Researcher: The target is a DUF3284 domain-containing protein from Bacillota.

Target sequence: MQTTIRLNVNDKDLFEIMERSLLQEVNAQGKKQYKPSDIGKGFSYTKRSGKRQVKVHILNWKKPHLYEARFTSDQDMIEVAYQLDPISDRQVDVTYKEVYRKNGKDKSTFTTRLVEKKAVKQAVRMLKAVEKAIQEDHSS

Starting nanobody, numbered sequentially: EVQLVESGGGLVQTGDSLRLSCAASGSIFSSIISAWFRQAPGKQRELVARVLIGGKTAYADFAKVRFTISRDTAKQTVYLQMSSLRPEDTAVYYCAVLTFFGQYWGQGTQVTVSS

Here is the predicted structure of the unmutated complex.
Amino acid sequence: MQTTIRLNVNDKDLFEIMERSLLQEVNAQGKKQYKPSDIGKGFSYTKRSGKRQVKVHILNWKKPHLYEARFTSDQDMIEVAYQLDPISDRQVDVTYKEVYRKNGKDKSTFTTRLVEKKAVKQAVRMLKAVEKAIQEDHSS
Amino acid sequence: EVQLVESGGGLVQTGDSLRLSCAASGSIFSSIISAWFRQAPGKQRELVARVLIGGKTAYADFAKVRFTISRDTAKQTVYLQMSSLRPEDTAVYYCAVLTFFGQYWGQGTQVTVSS
Repeated sequence: MQTTIRLNVNDKDLFEIMERSLLQEVNAQGKKQYKPSDIGKGFSYTKRSGKRQVKVHILNWKKPHLYEARFTSDQDMIEVAYQLDPISDRQVDVTYKEVYRKNGKDKSTFTTRLVEKKAVKQAVRMLKAVEKAIQEDHSS
Repeated sequence: EVQLVESGGGLVQTGDSLRLSCAASGSIFSSIISAWFRQAPGKQRELVARVLIGGKTAYADFAKVRFTISRDTAKQTVYLQMSSLRPEDTAVYYCAVLTFFGQYWGQGTQVTVSS
């Protein structure tokens, strides 16, 4: 399931925030400190989500326009993509895509679509919060 | 998972000052919003102060004059400077951050203000 929203922010600023957040999550997993240059297609790490181990695999990383990753556990798989299409130096179209599947099942179901719909709504709320924070910092 | 660690809490007297610190364990601290919340016994958690990624701040009315939130990006630390402390400031103080991928909380630090 996917959606596209327009934000009144620069694509590079938005992608930088995403990159910083990814590095913070990656660096929280151990004592080694990764740098932005370490992140790219094929990069992977493991994190805990509650009691579960989740493997994260970066499928695409094309600054400042594309982030795509796969999240895999023993029960399910999530693929997420953020595509940033600049409109101007002050506006970007963001396409968020999420695909949720239970392990061993390739089909979209009513339940998987409900999970994806909820995730899309949460992503839109997050993107609007990021837009507001960036705009408030720039207004002075 | 990102873990936040608060420090600087303790027992103080009315009128004292106290500085709380919050750091992320083992990583570069980079957040869209960094905030302090507090929760007194029997009350709901409430915002004290927040700072945005670019440095702009906001405060709850009770904190507006007496408390200062700040960030040291070199040390990757967020501070809450509290002055003119009162018994009603007694609470557990929590650090929270919003990143692109989620919201994270510390375990809290106790601040107790005696009369």

Modeller: All structures and binding changes here are computed, from a model's assessment of each variant's interface, rather than measured.

Researcher: Is I32L favourable or unfavourable for binding?

Modeller: Unfavourable, by prediction. Ile32 in the binder's CDR1 rests against the target's Ile17 and Val130. Leucine is equally hydrophobic but branches differently, which may fit less well in this sequence, though the variant cannot be placed reliably enough to tell.

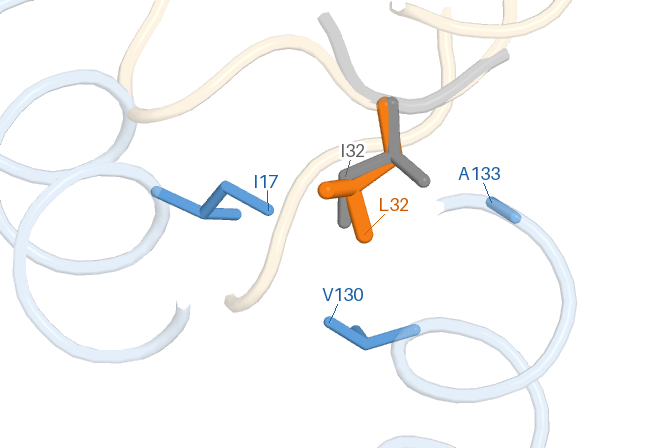
I32L laid onto the parent's pose near target Ile17, Val130 and Ala133, with the old side chain gray, the new orange and target residues blue. Dashes in these pictures mark polar contacts in a single prediction; a bond that most other predictions lack is treated as absent in the text.

Researcher: Would S30D with I32N make the binder better?

Modeller: Probably not; predicted binding is far worse, with no dependable pose. In CDR1, Ser30 lies against the target's Arg20, which might suit aspartate, but Asn32 would bring a polar amide to a hydrophobic patch. Either mutation could be responsible.

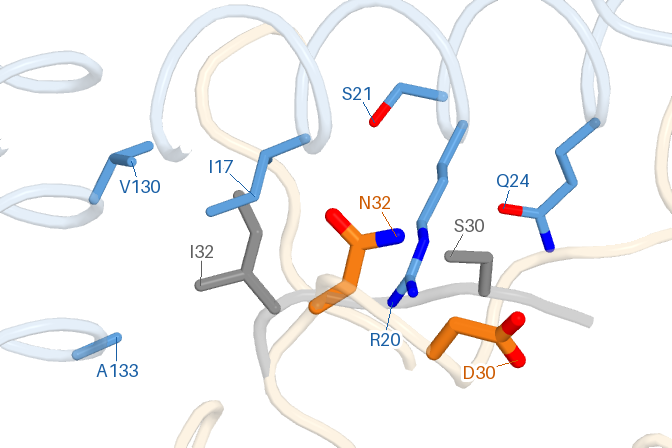
S30D and I32N laid onto the parent's pose, near target Ile17, Arg20 and Val130.

Researcher: Is K56E with F101Y affinity-enhancing, affinity-reducing or affinity-neutral?

Modeller: Affinity-reducing, in the model, and the pose is uncertain. The binder's Lys56, in CDR2, touches target Asp137 and hydrogen-bonds to Ser139, Ser140 and the Glu136 backbone, so glutamate may be repelled there. Its Phe101, in CDR3, nestles among target Met18, Ser21, Leu22 and Tyr67, where a hydroxyl may not fit.

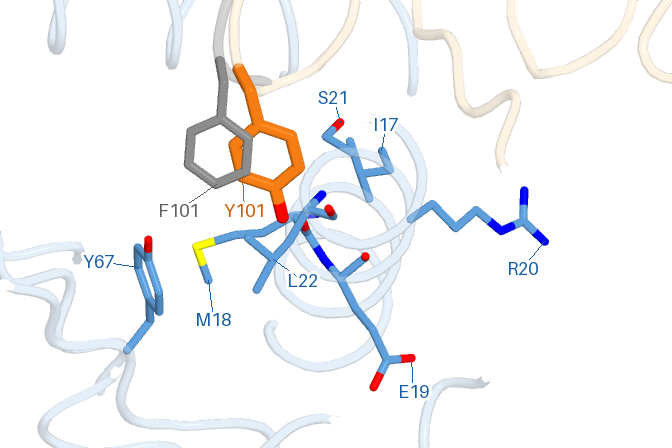
F101Y laid onto the parent's pose, near target Met18, Ser21, Leu22 and Tyr67.

Researcher: Might the G102D variant bind more poorly?

Modeller: No; predicted binding is similar. Glycine or aspartate, this CDR3 position only grazes the target's Met126, which may be why a charge is tolerated. The binder's framework Val2 loses touch with target Gln24 at no evident cost. The parent sequence stays unchanged.

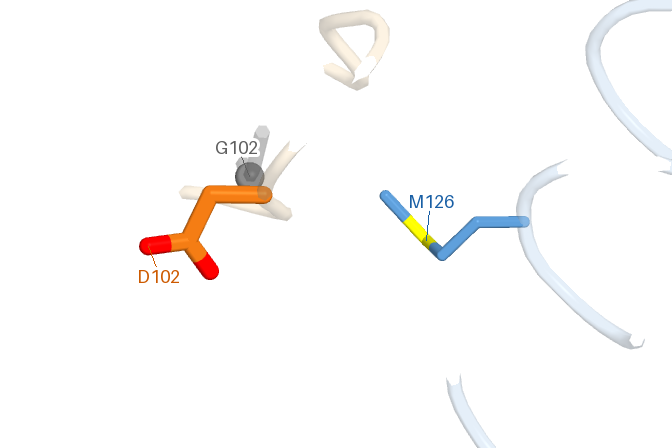
G102D beside target Met126.

Researcher: Does L52F weaken the interaction?

Modeller: Yes, it is predicted to. Leu52 in CDR2 lies along the target's helix at Ala133, Glu136 and Asp137, and phenylalanine gives up Asp137. The binder's Gly54 also loses its backbone hydrogen bond to Asp137, and its Phe100 leaves target Ile17. The ring may nudge the loops aside without offering the acidic residues a partner.

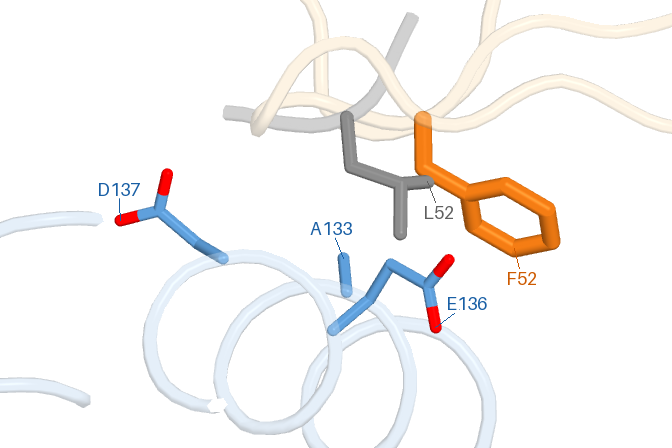
L52F with target Ala133, Glu136 and Asp137.

Researcher: Is K56Q with F101S favourable or unfavourable?

Modeller: Unfavourable, as modelled, and the binder shifts. Its Gln56 still touches target Asp137 but lacks lysine's hydrogen bonds. Its Ser101 makes a backbone hydrogen bond to target Gln122, abandoning the hydrophobic site the ring filled. Both losses could matter.

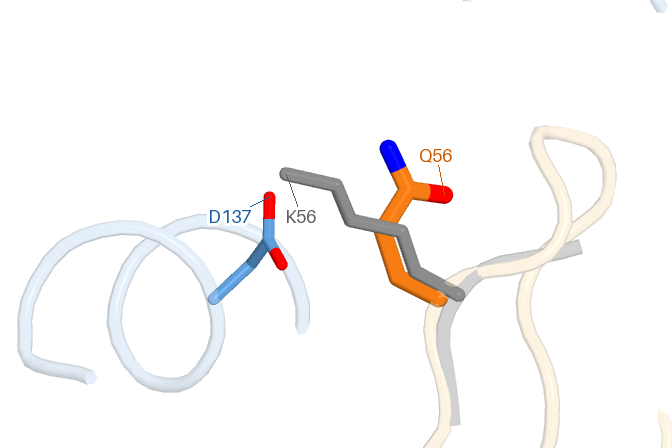
K56Q near target Asp137, with the old binder laid onto the new pose.

Researcher: Would S27A with F101I make the binder better?

Modeller: Probably not; the prediction is worse and the placement unreliable. Ser27 in CDR1 only brushes the target around Gln24. I suspect that isoleucine cannot fill the space of the binder's flat Phe101 ring, but the pair does not isolate that effect.

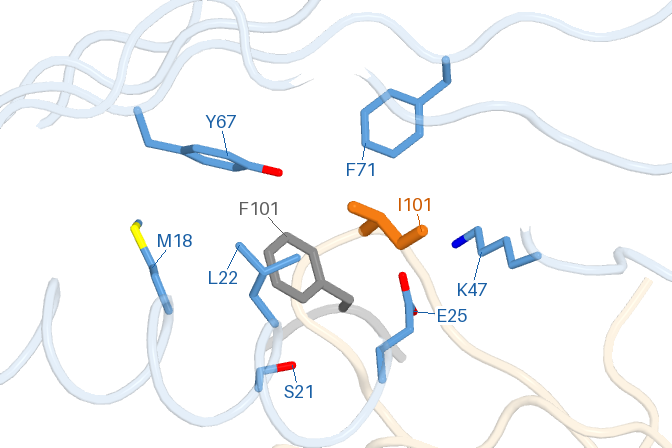
F101I with target Met18, Ser21, Leu22 and Tyr67.

Researcher: How would you categorise F100M?

Modeller: As affinity-neutral in the prediction, so it is not carried forward. Phe100 in CDR3 sits among the target's Ile17, Met18, Tyr82 and Leu127, with a backbone hydrogen bond to Ser21. In a shifted pose, methionine meets Met18, Tyr67 and Tyr82, and its backbone bonds to Tyr82. A long, flexible hydrophobic chain can apparently stand in.

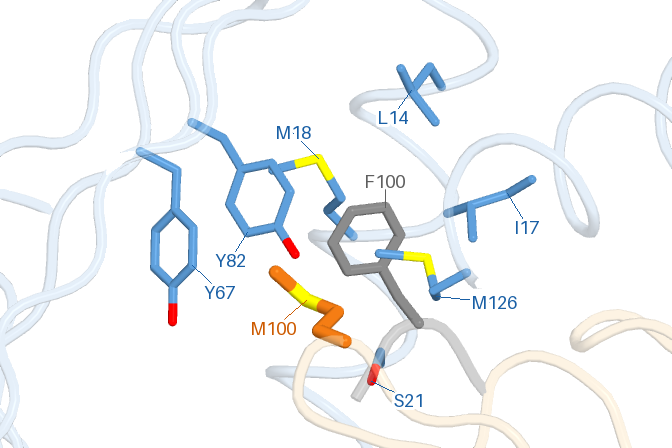
F100M with target Ile17, Met18, Tyr67 and Tyr82.

Researcher: Might S27Q with K56D bind more poorly?

Modeller: Yes, poorer binding is expected, and no clear pose emerges. The binder's Ser27 is peripheral, while its Asp56 would replace a hydrogen-bond donor with a negative charge beside target Glu136 and Asp137. Repulsion is plausible, though S27Q may contribute.

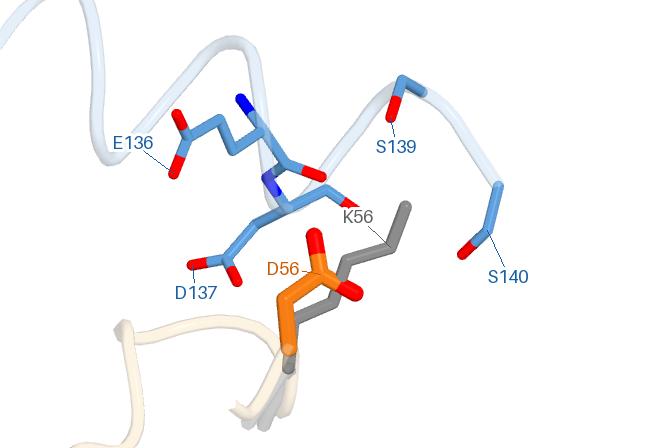
K56D laid onto the parent's pose, near target Glu136, Asp137, Ser139 and Ser140.

Researcher: Does K56H with F100W weaken the interaction?

Modeller: Yes, according to the model. The binder's His56 touches target Asp137 without lysine's hydrogen bonds. Its bulkier Trp100 keeps target Ile17, Met18 and Tyr82 but trades Leu127 for Met126. The pose moves, and the binder's Gly54 loses its bond to Asp137. Which mutation costs more is unclear.

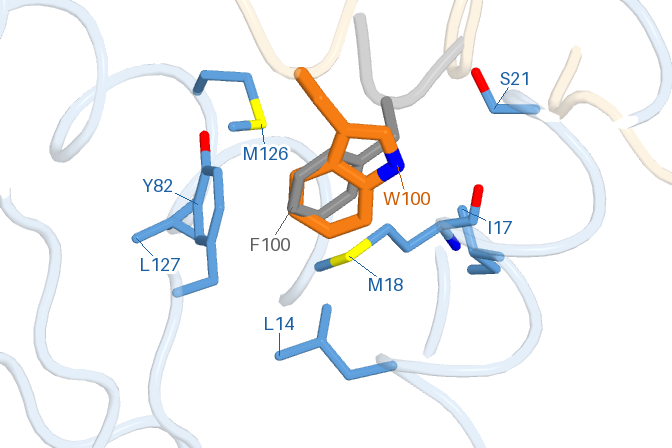
F100W with target Ile17, Met18, Tyr82, Met126 and Leu127.

Researcher: Is G54S favourable or unfavourable?

Modeller: Favourable, by prediction. Serine keeps this CDR2 position's backbone hydrogen bond to target Asp137 and adds one from its hydroxyl, a natural partner for a carboxylate. The binder's Ile53 gains contact with target Ala133 and Asp137, while its Lys56 rearranges its bonds. G54S joins the parent sequence.

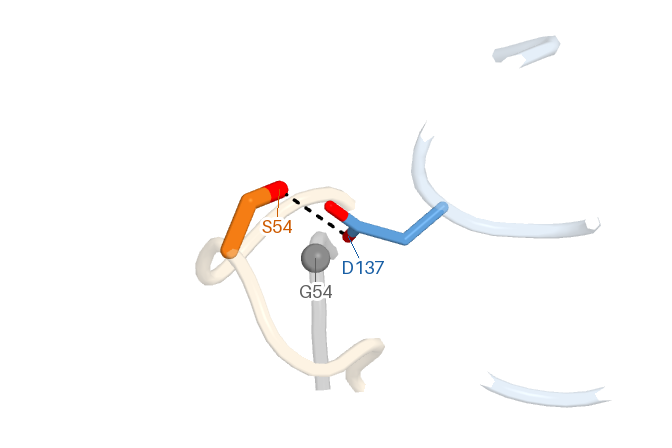
G54S with target Asp137.

Researcher: Would S30F make the binder better?

Modeller: Probably not; it is predicted to be worse. The binder's Ser30 now only skims target Arg20 and Gln24, whereas phenylalanine covers both, plus Ile17 and Ser21. But binder Ile53 leaves Ala133, Phe100 leaves Val130 and Phe101 leaves Met18. Bulk at the rim may loosen the core.

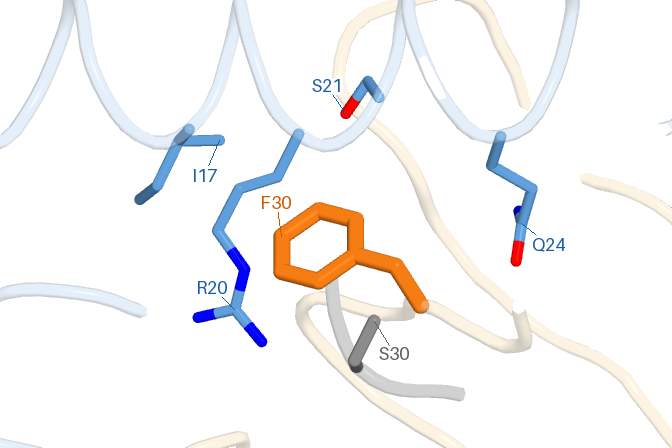
S30F with target Ile17, Arg20, Ser21 and Gln24.

Researcher: How would you categorise I32L with L52Y?

Modeller: As affinity-enhancing in the model, and both enter the parent sequence. The binder's Ile32 touches only target Ile17 in the parent, while Leu32 also reaches Val130, Ala133 and Ile134. Its Tyr52 keeps leucine's contacts with target Glu136 and Asp137 and hydrogen-bonds to Glu136, which phenylalanine's ring cannot do. Since I32L alone fares worse in the starting sequence, it may depend on Tyr52 or Ser54, or Tyr52 may supply the gain.

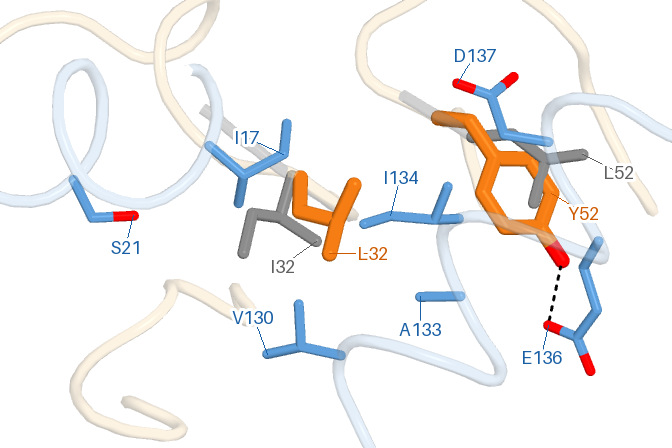
I32L and L52Y with target Ile17, Val130, Ala133, Ile134, Glu136 and Asp137.

Researcher: Might S54F with F100L bind more poorly?

Modeller: Yes, far poorer binding is expected, without a trustworthy pose. The binder's Phe54 has no hydroxyl for target Asp137, and its smaller Leu100 may underfill the hydrophobic site, where the ring now also reaches target Leu14. Their shares cannot be separated.

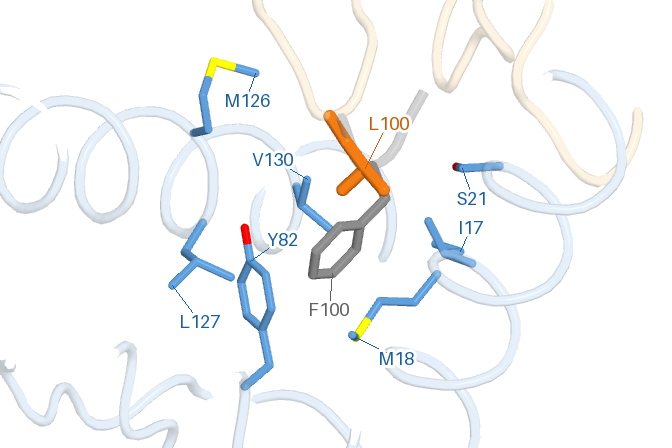
F100L with target Ile17, Met18, Tyr82 and Leu127.

Researcher: Does F100E weaken the interaction?

Modeller: Yes, the predicted loss is large. The binder shifts, and its Glu100 leaves the ring's hydrophobic site. It touches target Met126 and makes a backbone hydrogen bond to Gln122, but lies near the like-charged Glu25. Burying a carboxylate is probably too costly, and the alternative position looks repulsive.

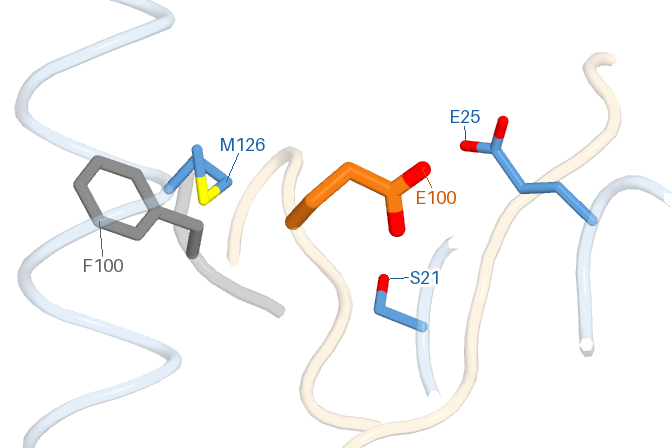
F100E near target Ser21, Glu25 and Met126, with the old binder laid onto the new pose.

Researcher: Is F29S favourable or unfavourable?

Modeller: Favourable, as computed, so it is kept. Both side chains at this CDR1 position hardly reach the target's Arg20, and the binder's Arg50 loses its salt bridge with target Glu136. The contacts do not explain the gain.

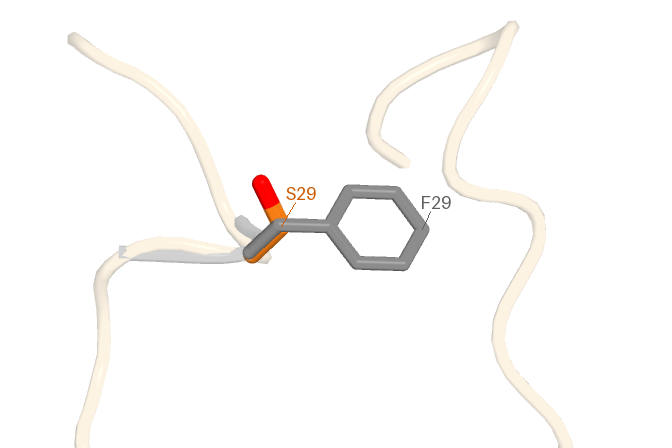
Close-up of F29S, with no target residue near enough to be drawn.

Researcher: Which design is best overall?

Modeller: The one carrying F29S, I32L, L52Y and G54S. It has a confidently modelled interface and is predicted to bind far better than the starting nanobody.

Final sequence: EVQLVESGGGLVQTGDSLRLSCAASGSISSSLISAWFRQAPGKQRELVARVYISGKTAYADFAKVRFTISRDTAKQTVYLQMSSLRPEDTAVYYCAVLTFFGQYWGQGTQVTVSS

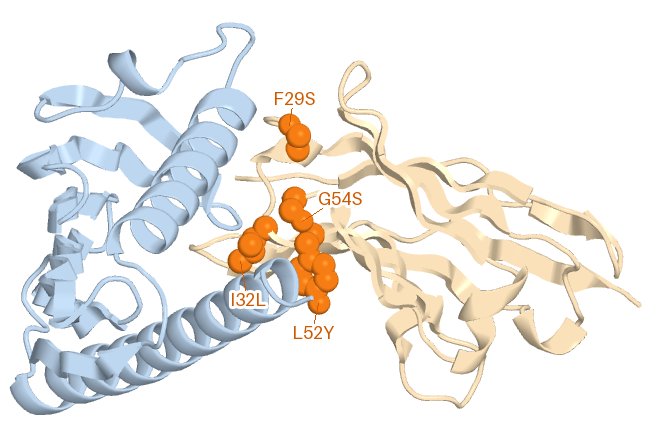
The whole final complex, with the target pale blue, the binder pale orange and side chains that differ from the start as orange spheres.

Researcher: What does this target want from a binder?

Modeller: The predictions favour large hydrophobic side chains at binder positions 100 and 101, against the target's Leu14, Ile17, Met18, Leu22, Tyr67, Tyr82 and Leu127. Phenylalanine suits both, and methionine is tolerated at 100. Binder position 32 suits an aliphatic residue facing target Ile17 and Val130, with the choice of leucine or isoleucine apparently depending on the rest of the sequence.

At the target's acidic Glu136 and Asp137, they favour hydrogen-bond donors: the binder's Ser54, Tyr52 (tested only with Leu32) and Lys56. In CDR1, serine is preferred to phenylalanine at 29 and 30.

They argue against a negative charge at binder position 100 and phenylalanine at 52. Replacing the binder's Lys56 or Phe101, or putting a polar residue at 32 or a ring at 54, also looks risky, though those mutations appear only in pairs.